The target was the Phage-Barnase-EndoU-ColicinE5/D-RelE like nuclease 2 domain-containing protein from Candidatus Desantisbacteria.

Target sequence: MENHLDIVYSINGIPIRLTRERWFHIIENHDDLAGYYEDVLSTIEEPDIIIPGYGGTLIAIKGMGTKHYLGVIYKEYPFKKDGFVLSAYFTSKIDRRKAIWPVKS

Starting minibinder: QDFEGLDSEELIKLAVEYLKKNFKEEVRELLKQNKYKEAAELFKDTEFGKEVLEAVANDEDYYDDEEAFLNVVVDMLYDEFEEEQ

Modelled complex:
């Protein structure tokens, strides 16, 4: 029974779920993410920026080193107070101009 | 050609919609078997897919290479098929 579930709260205060089943899917498809489970959770909880993704998803991005970023793709359903992790990836590229958070002043 | 100027999210949309339209049952079956690379190969083996991936190679927004892009495409399809149940 896959009863192991972790929840972190996004910057919007929405609980974002990551199940062991979803995590195994992610690392089977992205083997370079093995060992970064806690980094994925912390990226949602404490991102450097958030940009919009496909289909109404959000991408939380956190620096992992020089030109090395972790992007975590997740979805929020604010009215249901629910959300979940869809995917994650490393990248050397970000366009900070697309950030919807933090709010620019 | 028609893909010039599209950003990463538009390219993801094109790939997801193409696979759903042209390979829905094939992709569904491959994903049930955890054959994610094989699902990506369906896209790479098409002329449309090759053109999209060429545009990805020129994209400066989110993805370092074709593999990163396709892994996200497959994850989005996996999620959509789970929602359909």
């Amino acid at each position: 029974m896959e009863n192991h579930l972790d929840i972190v709260y996004s910057i919007n205060g929405i609980p974002i779920r990551l199940t062991r089943e979803r995590w195994f899917h992610i690392i089977e498809n992205h083997d370079d993410l093995a060992g970064y489970y806690e980094d994925v959770l912390s990226t949602i909880e404490e991102p450097d920026i958030i940009i919009p993704g496909y289909g109404g998803t959000l991408i939380a991005i956190k620096g992992m080193g020089t030109k090395h970023y972790l992007g975590v793709i997740y979805k929020e359903y604010p009215f249901k107070k629910d959300g979940f992790v869809l995917s994650a990836y490393f990248t050397s590229k970000i366009d900070r101009r697309k950030a919807i958070w933090p709010v620019k002043s | 050609q028609d893909f010039e100027g599209l950003d990463s999210e538009e390219l993801i949309k094109l790939a997801v919609e193409y696979l759903k339209k042209n390979f829905k049952e094939e992709v569904r079956e491959l994903l049930k078997q955890n054959k994610y690379k094989e699902a990506a190969e369906l896209f790479k083996d098409t002329e449309f897919g090759k053109e999209v991936l060429e545009a990805v190679a020129n994209d400066e927004d989110y993805y370092d290479d074709e593999e990163a892009f396709l892994n996200v495409v497959v994850d989005m399809l996996y999620d959509e098929f789970e929602e359909e149940q």

All structures and effects on binding came from a model's in silico scoring and prediction, and none was measured.

The first mutant had valine in place of Glu9, in the binder's first helix, and computed binding went up. The glutamate had rested against the target's Gly53, whereas the valine met the target's Ile59 in a shifted pose. A small nonpolar side chain plausibly suited these strand residues better than a charged one, although contacts also changed at binder residues Asp7, Ile12 and Tyr36. This mutant became the current lead.

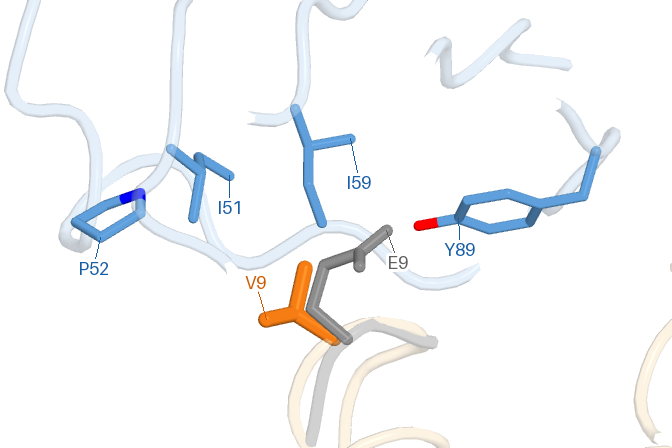
Valine (orange) in place of Glu9 (gray), with the old binder laid onto the new pose and target residues Ile51, Pro52, Ile59 and Tyr89 in blue. Each close-up shows one of several predicted models, with close polar atoms joined by dashes; the description keeps to bonds found in a majority of the models.

Glutamine in place of Asp59, in a binder loop, left computed binding about the same. The aspartate had hydrogen-bonded to the target's Ser92 and lain against both it and Lys93, while the glutamine made a backbone hydrogen bond with Lys93. The pose moved as well, and the contacts gained and lost may have balanced. Asp59 stayed.

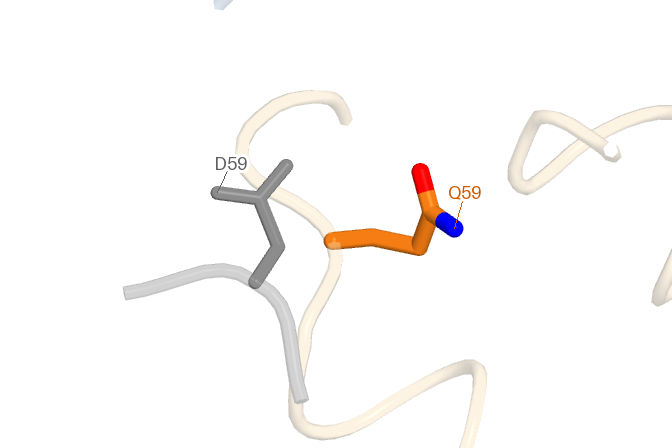
Glutamine in place of Asp59, with the old binder laid onto the new pose and no target residue near enough to draw.

With phenylalanine in place of Met76, in the binder's fourth helix, the mutant outperformed the current lead in silico. Both side chains sat among the target's Tyr54, Thr57, Ile73 and Leu86, so the rigid ring probably filled this largely hydrophobic site better than the flexible methionine. An accompanying shift brought the binder's Val9 and Ile12 against the target's Tyr54. Phe76 was carried forward.

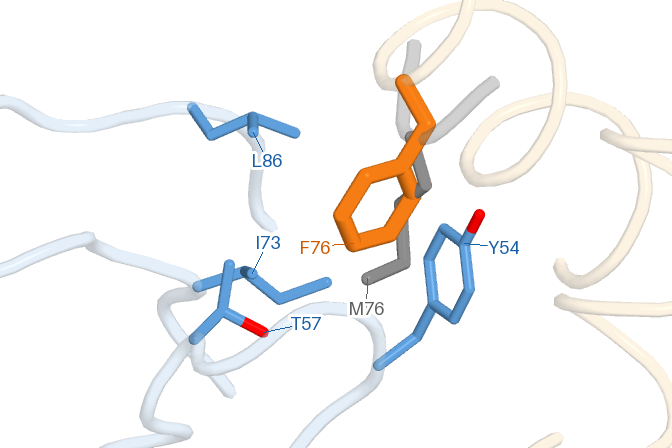
Phenylalanine in place of Met76, among target residues Tyr54, Thr57, Ile73 and Leu86.

Methionine in place of Glu83, near the end of the same helix, was neutral by the score. The glutamate had only grazed the target's Tyr77 and Phe84, and the methionine found no lasting partner. A more hydrophobic side chain apparently offered little so far out on the rim, and the edit was dropped.

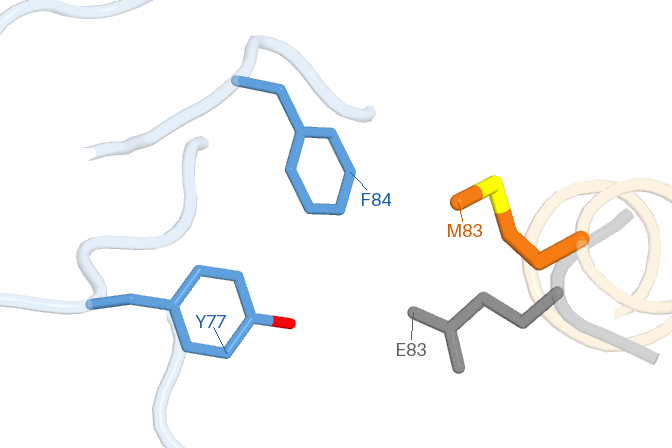
Methionine in place of Glu83, with target residues Tyr77 and Phe84.

A mutant with asparagine in place of Tyr36, in the binder's second helix, performed about as well as the current lead in silico. The tyrosine had hydrogen-bonded to the target's His25 and lain across His25, Glu28 and Asn29, of which asparagine reached only Asn29. The contacts did not explain why this loss cost so little. Tyr36 was retained.

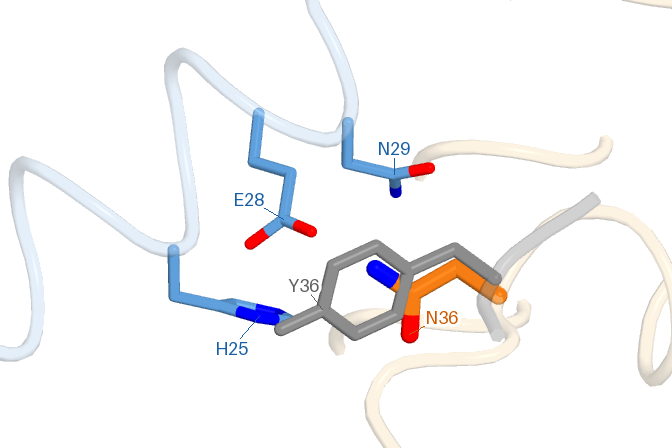
Asparagine in place of Tyr36, with target residues His25, Glu28 and Asn29.

Tryptophan in place of Glu60, in the binder loop preceding the fourth helix, was expected neither to help nor to hurt. The glutamate had made glancing contact with the target's Lys93, and the tryptophan settled on nothing in the target. A large ring generally pays only when it has a surface to cover. The current lead was unchanged.

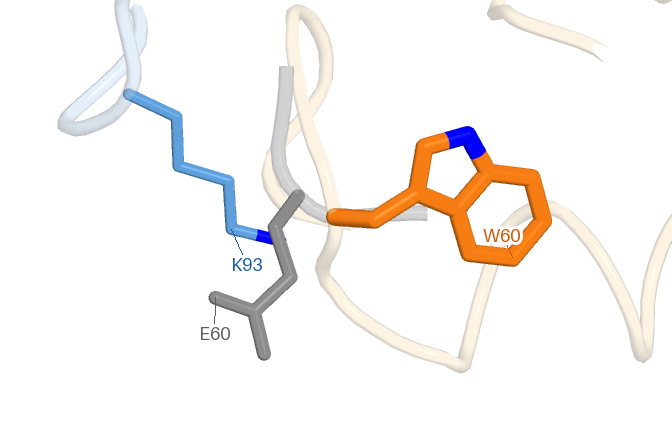
Tryptophan in place of Glu60, with the target's Lys93.

With leucine in place of Asp75, in the binder's fourth helix, computed binding went down sharply. The aspartate had been the hub of hydrogen bonds to the target's His25, Asn29, His30 and Ser87, and without it the binder could not be placed with confidence. Leucine is similar in size but its side chain cannot form hydrogen bonds, so it probably left this polar cluster unsatisfied. The edit was rejected.

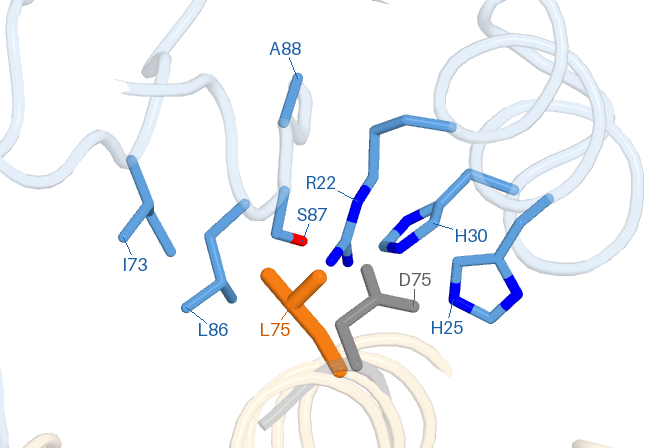
Leucine in place of Asp75, laid onto the earlier pose, with target residues including Arg22, His25, His30 and Ser87.

Serine in place of Asp75 was also far inferior to the current lead by the score, and again no reliable pose emerged. Serine can form hydrogen bonds, but it is shorter than aspartate and uncharged. Together with the leucine result, this suggested that polarity alone was insufficient and that the site depended on the reach and charge of the carboxylate. Asp75 stayed.

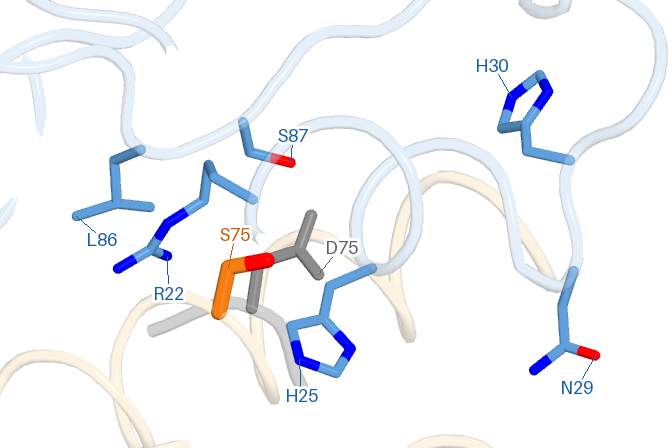
Serine in place of Asp75, with target residues Arg22, His25, Asn29, His30, Leu86 and Ser87.

Lysine in place of Ala40, in the binder's second helix, was expected to help. The alanine had made no sustained contact, whereas the lysine hydrogen-bonded to the target's Asn29, presumably because its long side chain could carry a donor across the gap. Nearby, the binder's Asn34 met the target's Glu28, and the binder's Val74 took over from Asn71 in packing against Asn29. Lys40 joined the current lead.

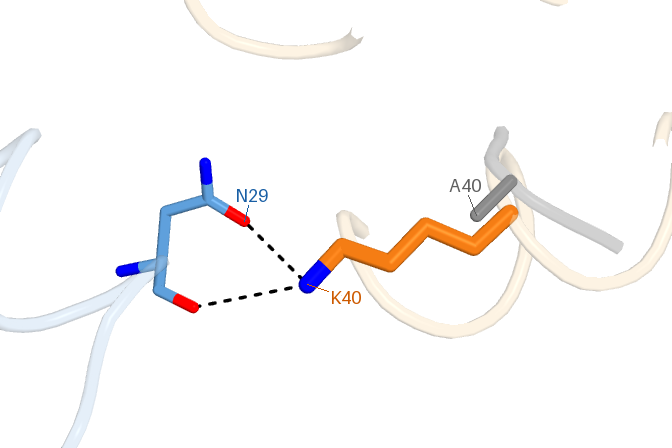
Lysine in place of Ala40, with the target's Asn29.

The next mutant combined methionine in place of Tyr62 with valine in place of Tyr78, and computed binding hardly moved. In the binder loop, methionine kept the contact with the target's Ile59 and the backbone hydrogen bond to Thr91, but gave up Ile51 and Lys98. In the fourth helix, valine touched the target's His25 as the tyrosine had, and the binder's Glu80 gained a hydrogen bond to the target's Tyr54. Either both edits were tolerated or their effects offset each other. Neither was kept.

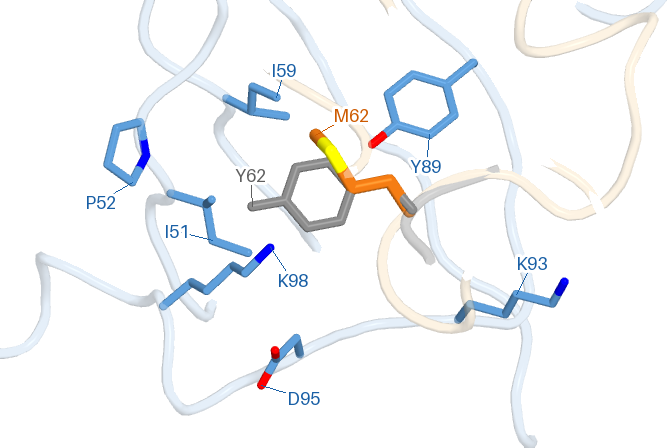
Methionine in place of Tyr62, with target residues including Ile51, Ile59, Tyr89 and Lys98.

Arginine in place of Lys13, together with phenylalanine in place of Tyr63, gave a mutant that was superior by the score. In the binder's first helix, arginine lay against the target's Tyr54 just as lysine had. In the loop, phenylalanine preserved the packing with the target's Tyr89 and the backbone hydrogen bond to Lys93. These unchanged contacts did not explain the gain, and this mutant alone could not assign it to either edit. Both were carried forward.

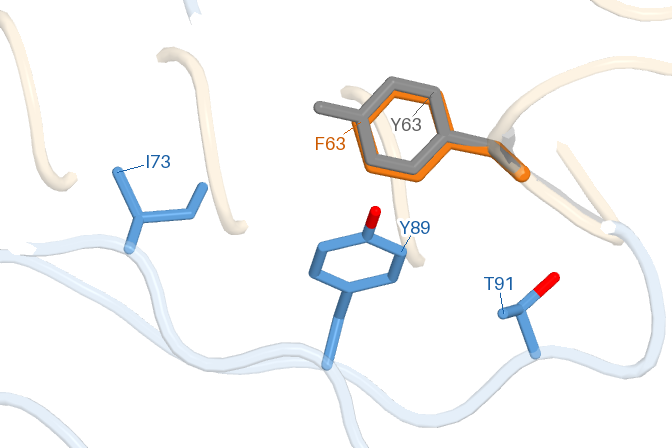
Phenylalanine in place of Tyr63, with target residues Ile73, Tyr89 and Thr91.

Lysine in place of Arg13 reversed one of those edits and left computed binding essentially level. Either long, basic side chain rested on the target's Tyr54. This pointed to the binder's Phe63 as the likelier source of the preceding gain, perhaps because a ring without a hydroxyl was easier to bury. The current lead kept Arg13.

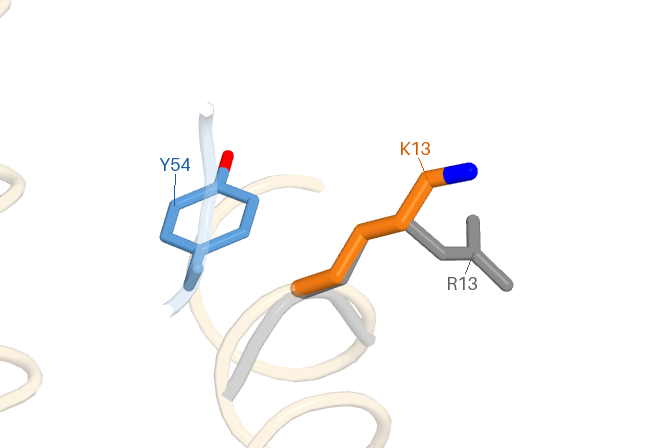
Lysine in place of Arg13, with the target's Tyr54.

With alanine in place of Phe63, the binder underperformed in silico by a wide margin. The ring's packing against the target's Tyr89 disappeared, as did the backbone hydrogen bond to Lys93. The binder's Tyr62 and Ala68 now met Tyr89, but Tyr62 left the target's Ile51 and Ile59, and the binder's Lys40 lost a hydrogen bond to the backbone of the target's Asn29. The ring therefore seemed both to cover Tyr89 and to hold the loop in register. Phe63 was retained.

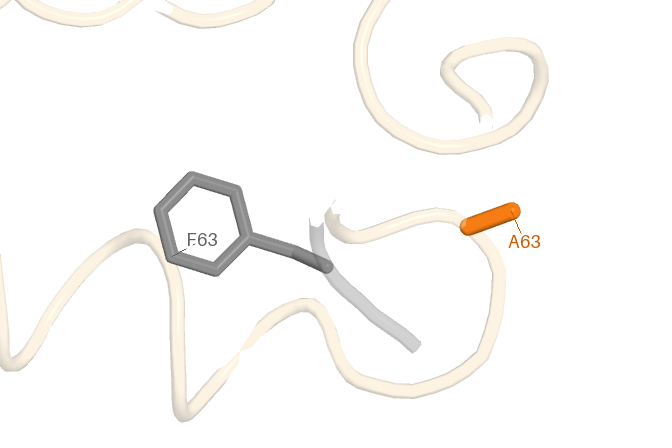
Alanine in place of Phe63, with the old binder laid onto the new pose and no target residue near enough to draw.

Asparagine in place of Asp59 sent computed binding up. In the current lead this loop aspartate only brushed the target's Lys93, whereas asparagine made a backbone hydrogen bond with it. Along the binder loop, Glu60 came against Lys93, and Asp61 and Tyr62 hydrogen-bonded to the target's backbone at Asp95 and Pro52, respectively. In exchange, Asp61 lost its salt bridge to the target's Lys98, and Phe63 its backbone bond to Lys93. Glutamine at position 59 had also bonded to Lys93, without benefit in an earlier lead, so the gain may have come from how the whole loop settled around the shorter amide. Asn59 was kept.

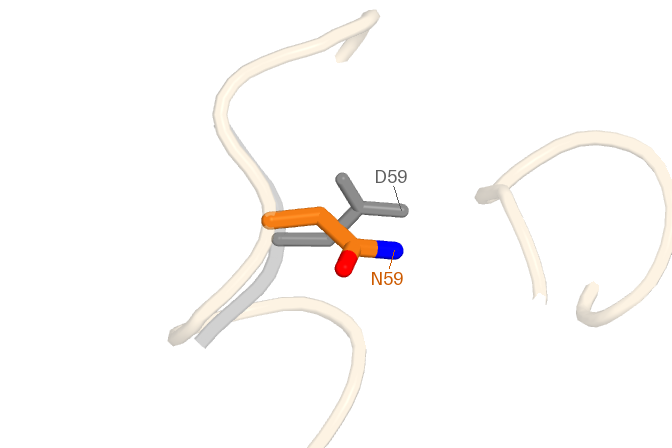
Asparagine in place of Asp59, with no target residue near enough to draw.

Phenylalanine in place of Glu80, in the binder's fourth helix, made no clear difference by the score. The glutamate had scarcely reached the target's Tyr54, and the new ring formed no persistent contact with it or any other target residue. The binder's Tyr62 also lost its hydrogen bond to the backbone of the target's Pro52, at no evident cost. The edit was set aside.

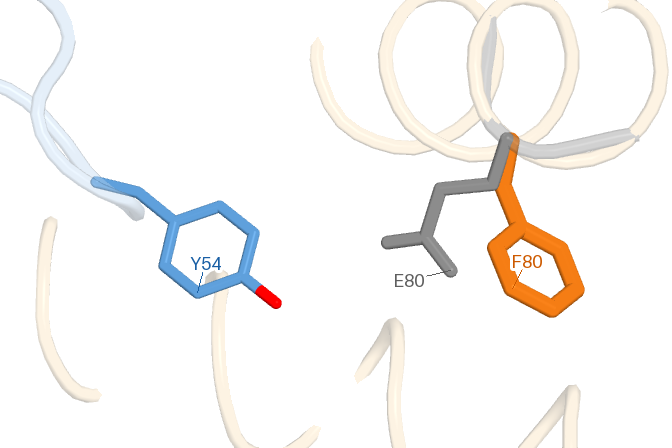
Phenylalanine in place of Glu80, with the target's Tyr54.

Glycine in place of Asn34, in the loop before the binder's second helix, roughly matched the current lead in silico. The asparagine had leaned on the target's Glu28, and glycine gave up that contact, which suggested that it had contributed little. Asn34 stayed.

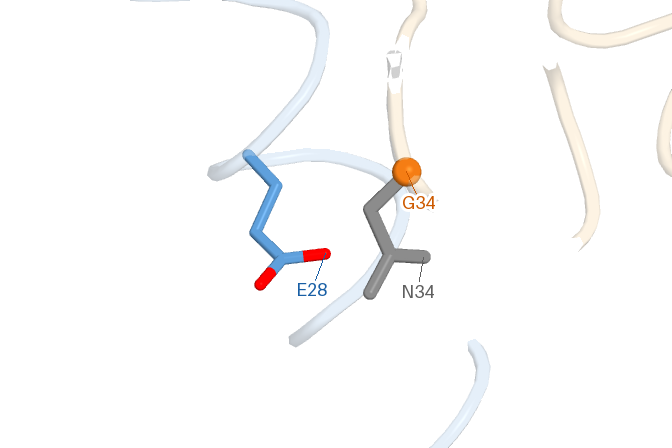
Glycine in place of Asn34, with the target's Glu28.

The best design overall carried Val9, Arg13, Lys40, Asn59, Phe63 and Phe76. It was far superior to the starting binder by the score, and its interface was predicted with confidence.

Best design: QDFEGLDSVELIRLAVEYLKKNFKEEVRELLKQNKYKEAKELFKDTEFGKEVLEAVANNEDYFDDEEAFLNVVVDFLYDEFEEEQ

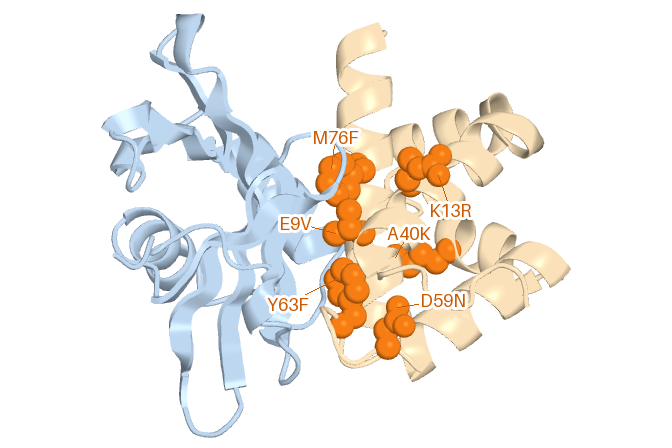
The whole final complex, with the target in pale blue, the binder in pale orange and the side chains that differ from the start as orange spheres.

The predictions favored a binder that joined a precise polar anchor to aromatic packing. The anchor was an aspartate at binder position 75, facing the target's His25, Asn29, His30 and Ser87. The packing came from phenylalanine at 76, among the target's Tyr54, Thr57, Ile73 and Leu86, and from a ring at 63 against the target's Tyr89, where phenylalanine appeared preferable to tyrosine. Around these, computed binding benefited from a small nonpolar valine at 9 beside the target's Gly53 and Tyr54, a lysine at 40 long enough to reach the target's Asn29, and an asparagine at 59 in the loop running along the target's Lys93.

The edits to avoid, by the same predictions, were those that removed the carboxylate at 75 or the ring at 63. Larger hydrophobic side chains at the peripheral binder positions 60, 80 and 83 found no steady partner and brought no predicted gain. Positions 13, 34 and 36, and 62 and 78 when changed together, tolerated the replacements tried, so a modelled contact did not by itself mark a residue as essential.